# An antibody Fv against a DUF4327 family protein

The target is a DUF4327 family protein from Cyanophyceae: MPLLRQHSIVDIQAEVRGLVDRGFLGRKNRIYELCKHFKPAAWEDMERTLEEHGYLLRDCVGDLMGKEAWLSD

The starting Fv, with VH and VL each numbered sequentially: VH: QVQLPESGPRLVKPSETLSLTCSVSGESISRGGNVWTWIRQHPGKGLEWIGNILFAGYTYYSPSLKTRLTISIDTSKNQFYLRLNSATAADTAVYYCARRHDDDDDDDDDDEEEEVWGQGTTVTVSS VL: DIVMTQSPLSLPVTPGEPASISCRSSQSLLTRDGGAILDWYLQKPGQSPQLLIYLESNRYSGVPDRFSGSGSGTYFTLKISRVEAEDVGVYYCMQDNVKTYTFGQGTKVEIK

Co-folded model of the target and the binder:
Amino acid sequence: MPLLRQHSIVDIQAEVRGLVDRGFLGRKNRIYELCKHFKPAAWEDMERTLEEHGYLLRDCVGDLMGKEAWLSD
Amino acid sequence: QVQLPESGPRLVKPSETLSLTCSVSGESISRGGNVWTWIRQHPGKGLEWIGNILFAGYTYYSPSLKTRLTISIDTSKNQFYLRLNSATAADTAVYYCARRHDDDDDDDDDDEEEEVWGQGTTVTVSS
Amino acid sequence: DIVMTQSPLSLPVTPGEPASISCRSSQSLLTRDGGAILDWYLQKPGQSPQLLIYLESNRYSGVPDRFSGSGSGTYFTLKISRVEAEDVGVYYCMQDNVKTYTFGQGTKVEIK
């Protein structure tokens, strides 16, 4: 059975950033709180992608949105 | 104040379904940021996690119990439930419900975490 | 599956003296912030468990400052700087990743 991944980490981060920008989610919220914004099957897929990238469900949304990388230039 | 009394039959026969209710008072069970939990403790033993249900209704189950386990929520009654099918004597334990709240509204002079446990209810599985 | 191993399993103490309990996880519990998803609980005789420390080192509201937690991602310590008689009971560590919770076996603390 093929493994379908409808969400890359970049797609998830973009979705989350959109939720935060519209005020539906805060940077201090925990990642598991995203579950209310997605259907169960989508959430299961997102969980798998998040886990593969080292994110815990108790991490903060702000950490998921991408830390500002320190640019040495 | 949030309170979480557990209730249900104290005696369950082998092969029957163990069913418990956690009644939530002092807040809405659908409040965002809540993780609702069932935990049990066998006689003379340590704590064992059974499962979680999130405020949005999504569930996570202990792998050892998953095939027999259902956790559900009823927002109109402000309750969440444990059903454990095909009970055996090994399911004899004190059962606790609990809630962790992760406060996302941060004026940050309060503790971000809140936790409440029920008082526990003893269930015996016996002929 | 994550395995949580506590040591010691039994800890007789003298009031006024320090006590230390350790907990080891089979996998790293580090968060993105550099803390860890590791909680400590106390279950006093005849009571429900109560949270002491969450996310490795944060004291829960109302917990005396004689309790402290620390760790290294896989090895964690709860310290009581001066044990009081009310501190008796069973202490549990727990890994706290919403998808699964795992308790240690417990450490029974009792007065000598």

All structures and binding outcomes here are computational estimates, and none has been measured.

## Around target Trp43 and Tyr32

Does a variant with phenylalanine in place of VH Tyr58, leucine in place of VL Val98 and phenylalanine in place of VL Lys99 keep its affinity? No, predicted affinity drops sharply. In the parent, these residues lie against target Pro40, Trp43, Tyr32 and Leu57, and the lysine pairs with target Glu51. Phenylalanine cannot form that salt bridge, but without a reliable model the cause stays open.

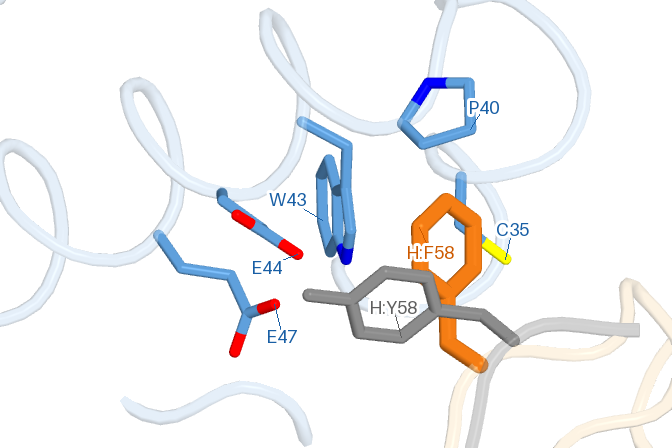
Phenylalanine in place of VH Tyr58 near target Pro40 and Trp43, with the old side chain gray, the new orange and the target blue. Dashes in these pictures mark polar contacts in a single prediction; the text goes by what most predictions agree on, which may be fewer bonds.

Is asparagine in place of VH Tyr58, with arginine for VH Tyr60 and asparagine for VL Asp33, an upgrade or a downgrade? A large predicted downgrade, with no dependable structure. The parent's VH Tyr60 hydrogen-bonds to target Trp43 and Glu47. Losing both rings may outweigh any relief from removing an acid near target Asp63.

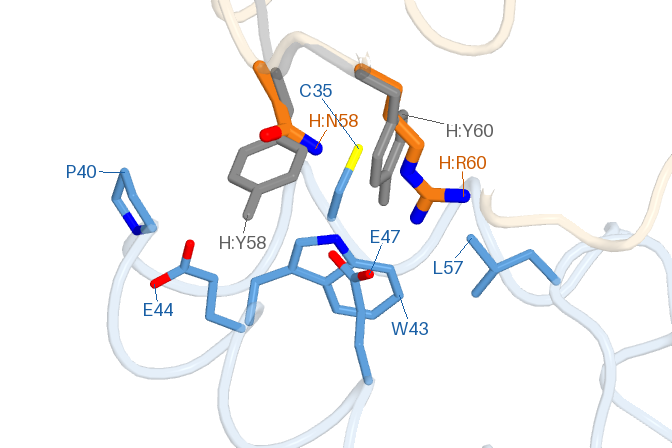
Asparagine for VH Tyr58 and arginine for VH Tyr60, overlaid on the parent's pose near target Trp43 and Glu47.

Any penalty from leucine in place of both VH Gly33 and VH Phe55, with isoleucine for VL Leu55? Yes, a heavy predicted penalty. The glycine's backbone bond to target Tyr32 disappears, as does the ring's packing against target Tyr32, Glu33 and Lys36. Neither leucine finds a lasting contact in exchange.

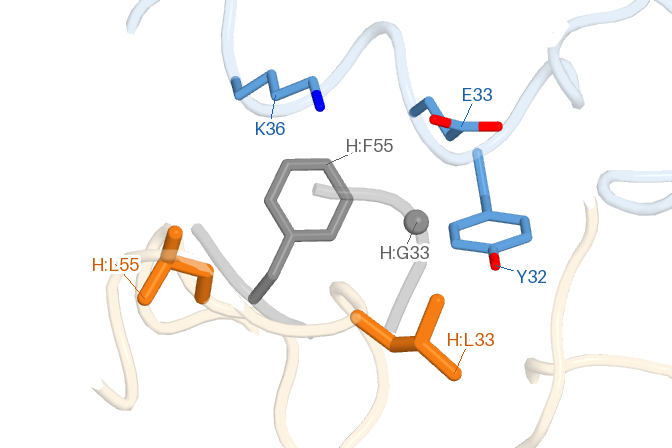
Leucines in place of VH Gly33 and VH Phe55, beside target Tyr32, Glu33 and Lys36.

## VL along target Glu51 to Asp63

With asparagine in place of VL Leu30, tryptophan for VL Arg32 and phenylalanine for VL Lys99, does binding match, exceed or fall short of the parent's? It is predicted to fall far short. The arginine hydrogen-bonds to the backbone of target His53 and rests against target Tyr55, Asp59 and Asp63. Removing positive charges beside an acidic surface is plausibly costly, though the variant cannot be placed with confidence.

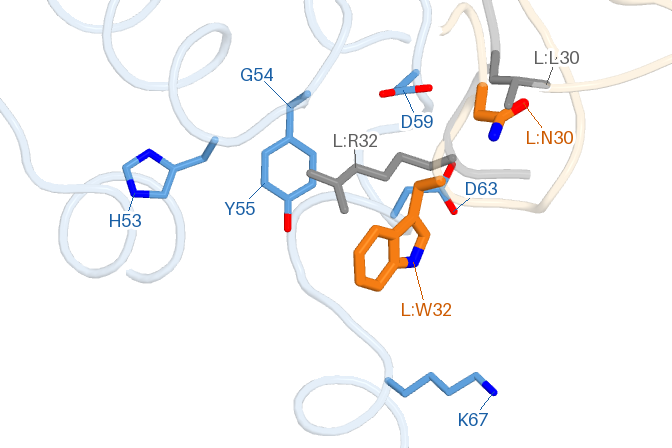
Tryptophan for VL Arg32 and asparagine for VL Leu30, near target Tyr55, Asp59 and Asp63.

Does affinity survive tryptophan in place of VH Val35, methionine for VL Thr31 and valine for VL Lys99? No, computed affinity drops. Tryptophan keeps the contact with target Tyr32, but VH Leu54 and VH Phe55 lose theirs, perhaps crowded out. Methionine reaches target Arg58, while the bridge to target Glu51 goes.

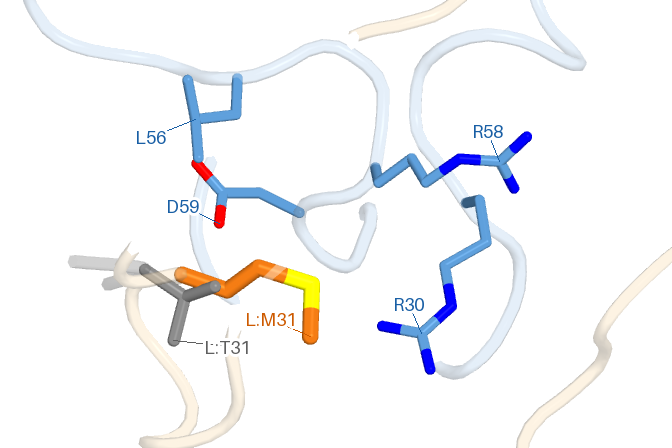
Methionine in place of VL Thr31, near target Leu56, Arg58 and Asp59.

Is asparagine in place of VH Arg100, with lysine for VL Arg32 and leucine for VL Ile37, a step up or down? Neither: the predicted move is sideways, and the starting design remains the parent. Both VL replacements preserve the packing. A like-charge pairing with target Arg58 goes, but so do bonds from CDR-H3 to target Tyr32 and Arg30, so the effects may cancel.

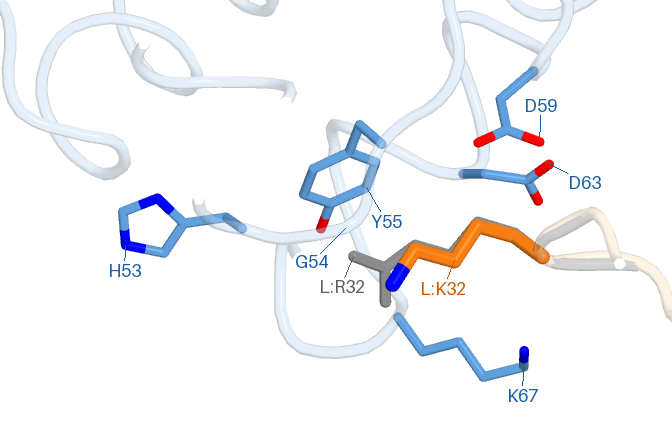
Lysine in place of VL Arg32, near target His53, Tyr55, Asp59 and Asp63.

## VH along target Lys28 to Glu47

Is there a cost to valine in place of VH Gly33, asparagine for VH Asp104 and alanine for VH Glu113? None: predicted binding improves, and this variant becomes the parent. Valine trades a backbone bond for packing against target Tyr32, Glu33 and Lys36. Asparagine hydrogen-bonds to target Glu33, which aspartate presumably repelled, and touches target Lys28. Together, these gains seem to outweigh the glutamate's lost salt bridge to target Arg30.

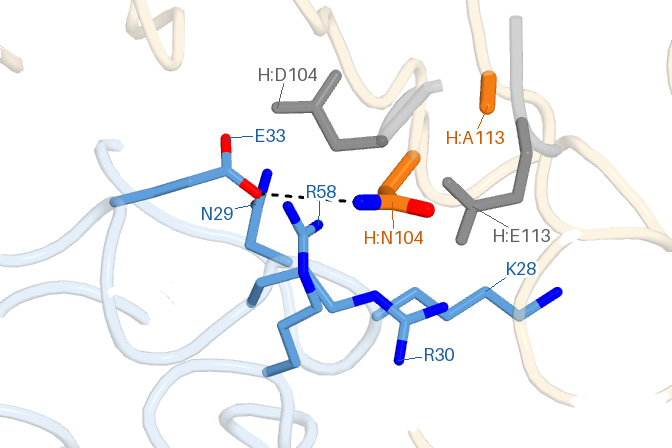
Asparagine for VH Asp104 and alanine for VH Glu113, near target Lys28, Arg30 and Glu33.

Does phenylalanine in place of VH Val33, with tyrosine for VH Leu54, equal, beat or trail this parent? It trails badly in predicted binding. Phenylalanine gains a backbone bond to target Tyr32 but keeps only the valine's packing against target Glu33. The new tyrosine bonds to target Trp43 as VH Tyr60 lets go of it. The rings may be too bulky here.

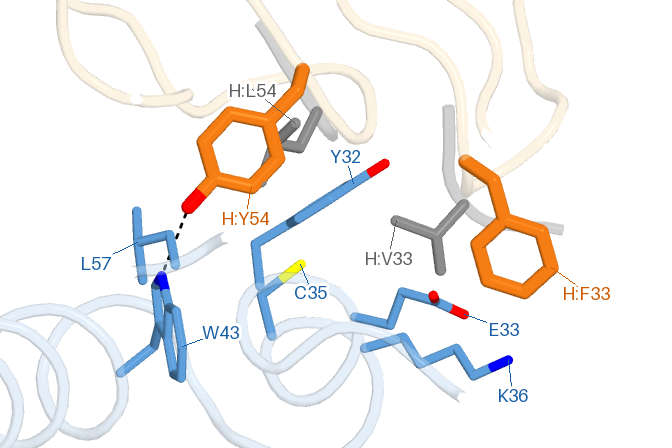
Phenylalanine for VH Val33 and tyrosine for VH Leu54, near target Tyr32, Glu33 and Trp43.

Is affinity intact with threonine in place of VH Val35, isoleucine for VH Phe55 and arginine for VH Tyr58? No, it is predicted to fall. Threonine only grazes target Tyr32, and isoleucine gives up target Cys35 and Lys36. Arginine gains salt bridges to target Glu44 and Glu47 but loses the tyrosine's bonds to the backbone of target Cys35 and Phe38.

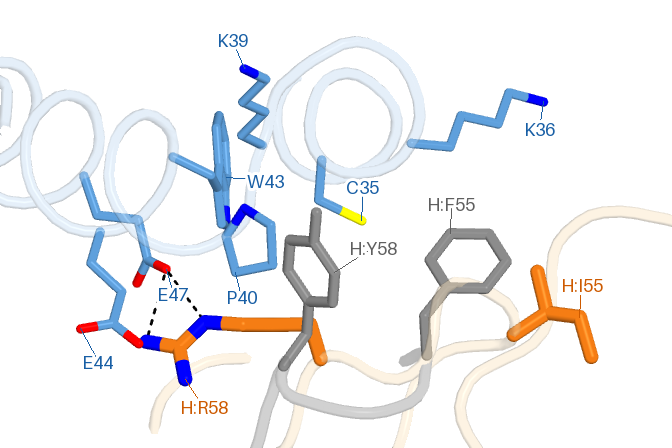
Arginine for VH Tyr58 and isoleucine for VH Phe55, near target Lys36, Trp43, Glu44 and Glu47.

## Around target Arg58

Is asparagine in place of VH Asp109, with methionine for VL Ile37 and histidine for VL Lys99, an upgrade or a downgrade? A predicted downgrade. The VH position stays peripheral, and methionine covers target Leu56 and Arg58 as isoleucine does. The clearest loss, and a plausible cause, is the lysine's bridge to target Glu51.

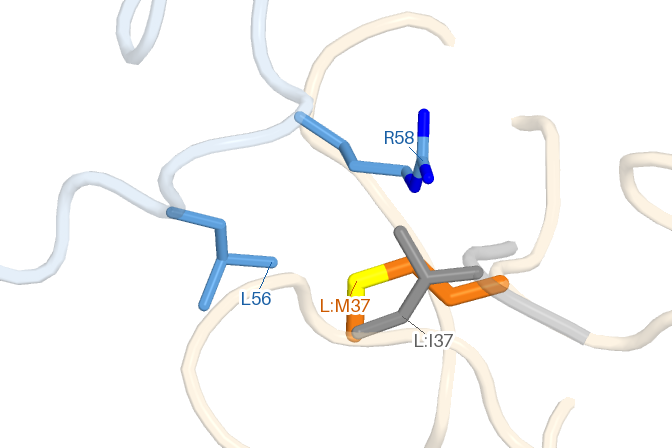
Methionine in place of VL Ile37, beside target Leu56 and Arg58.

Any penalty from asparagine in place of VH Tyr60, tryptophan for VH Asp102 and tyrosine for VH Asp106? Yes, modelled binding weakens. Asparagine abandons target Trp43 and Glu47. Tryptophan lies against target Tyr32 and Arg58 without the aspartate's hydrogen bond and salt bridge, and the new tyrosine merely brushes the target. Added bulk seems a poor substitute for these polar pairings.

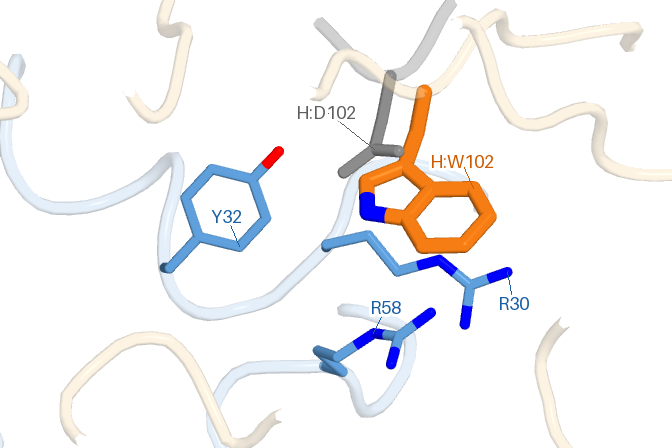
Tryptophan in place of VH Asp102, among target Arg30, Tyr32 and Arg58.

## CDR-H1 and CDR-H2 beside target Lys36

With glycine back in place of VH Val33 and threonine for VL Asn97, does binding match, exceed or fall short of the parent's? It is computed to fall short. Glycine exchanges the valine's packing for backbone bonds to target Tyr32 and Glu33, while threonine loses a faint touch on target Leu56. These contacts do not settle which mutation is responsible.

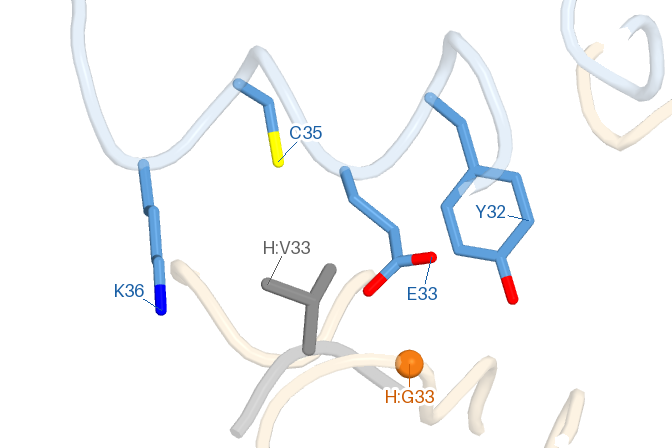
Glycine in place of VH Val33, near target Tyr32, Glu33 and Lys36.

Does affinity hold with serine in place of VH Val33, arginine for VH Tyr58 and phenylalanine for VL Lys99? Yes, predicted affinity is about the same, and the parent stays. Serine hydrogen-bonds to target Glu33, and arginine again pairs with target Glu44 and Glu47. These may offset the lost valine packing and the missing bridge to target Glu51.

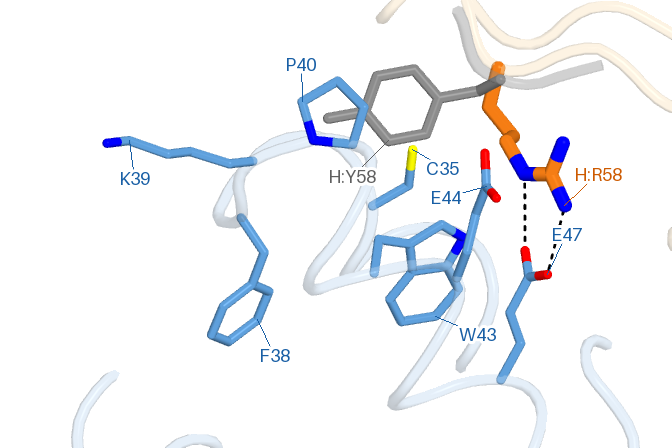
Arginine in place of VH Tyr58, near target Trp43, Glu44 and Glu47.

Is serine in place of VH Gly32, with glycine for VH Val33 and valine for VL Ile37, a step up or down? A predicted step up, giving a new parent. Serine skims target Glu33 and Lys36, glycine regains its backbone bond to target Tyr32, and the smaller VL side chain still covers target Leu56 and Arg58. The same return to glycine accompanies a loss when paired with VL Thr97, so its companions appear to matter.

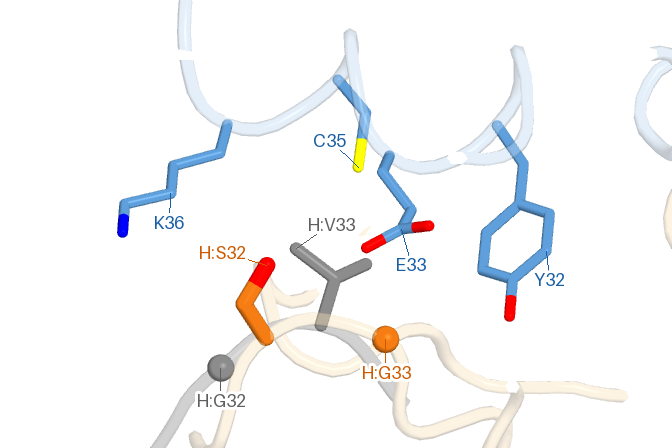
Glycine for VH Val33 and serine for VH Gly32, near target Tyr32, Glu33 and Lys36.

Any penalty from serine in place of VH Phe55 and valine in place of VH Ala56? None: the prediction is a bonus, and both are kept. Serine gives up all the ring's contacts, valine stays against target Lys36, and VH Gly33 adds a backbone bond to target Glu33. The neighboring loop may settle better, though the contacts explain little of the gain.

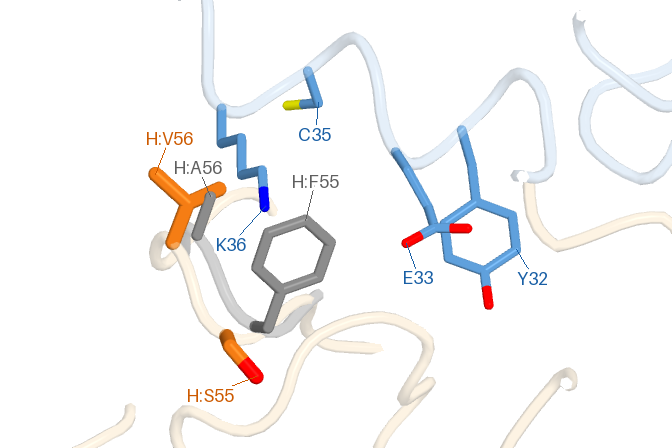
Serine for VH Phe55 and valine for VH Ala56, near target Tyr32, Glu33 and Lys36.

## The whole interface

This last variant is the best overall, predicted to bind far better than the start: VH: QVQLPESGPRLVKPSETLSLTCSVSGESISRSGNVWTWIRQHPGKGLEWIGNILSVGYTYYSPSLKTRLTISIDTSKNQFYLRLNSATAADTAVYYCARRHDDNDDDDDDDEAEEVWGQGTTVTVSS VL: DIVMTQSPLSLPVTPGEPASISCRSSQSLLTRDGGAVLDWYLQKPGQSPQLLIYLESNRYSGVPDRFSGSGSGTYFTLKISRVEAEDVGVYYCMQDNVKTYTFGQGTKVEIK

It carries Ser32, Ser55, Val56, Asn104 and Ala113 in VH, and Val37 in VL.

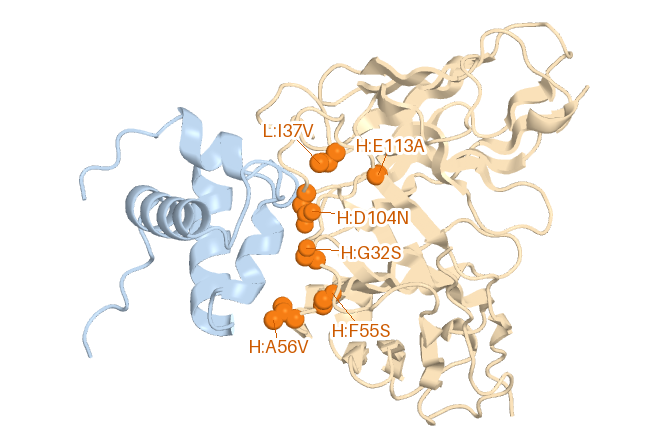
The final complex, with the target pale blue, the binder pale orange and the mutated side chains as orange spheres.

So what does this target want? Since mutations always come in groups, each preference is an inference. Around target Tyr32, the predictions favor compact residues: glycine or valine at VH 33, with aliphatic VH Val35 and VH Leu54. VH 55 needs no ring, at least with serine there and valine next door. At target Trp43 they favor VH Tyr58 and VH Tyr60, although arginine at VH 58 is tolerated in one combination.

They also favor complementary charges and polar partners: VH Asp102 and VL Tyr101 at target Arg58, neutral VH Asn104 in place of an acid near target Glu33, a basic residue at VL 32, and VL Lys99 at target Glu51. A branched aliphatic side chain at VL 37 suits target Leu56. The predictions argue against large side chains at VH 33, 35 and 54, against replacing VH Tyr60, and against trading a charged contact for hydrophobic bulk without new polar bonds to compensate.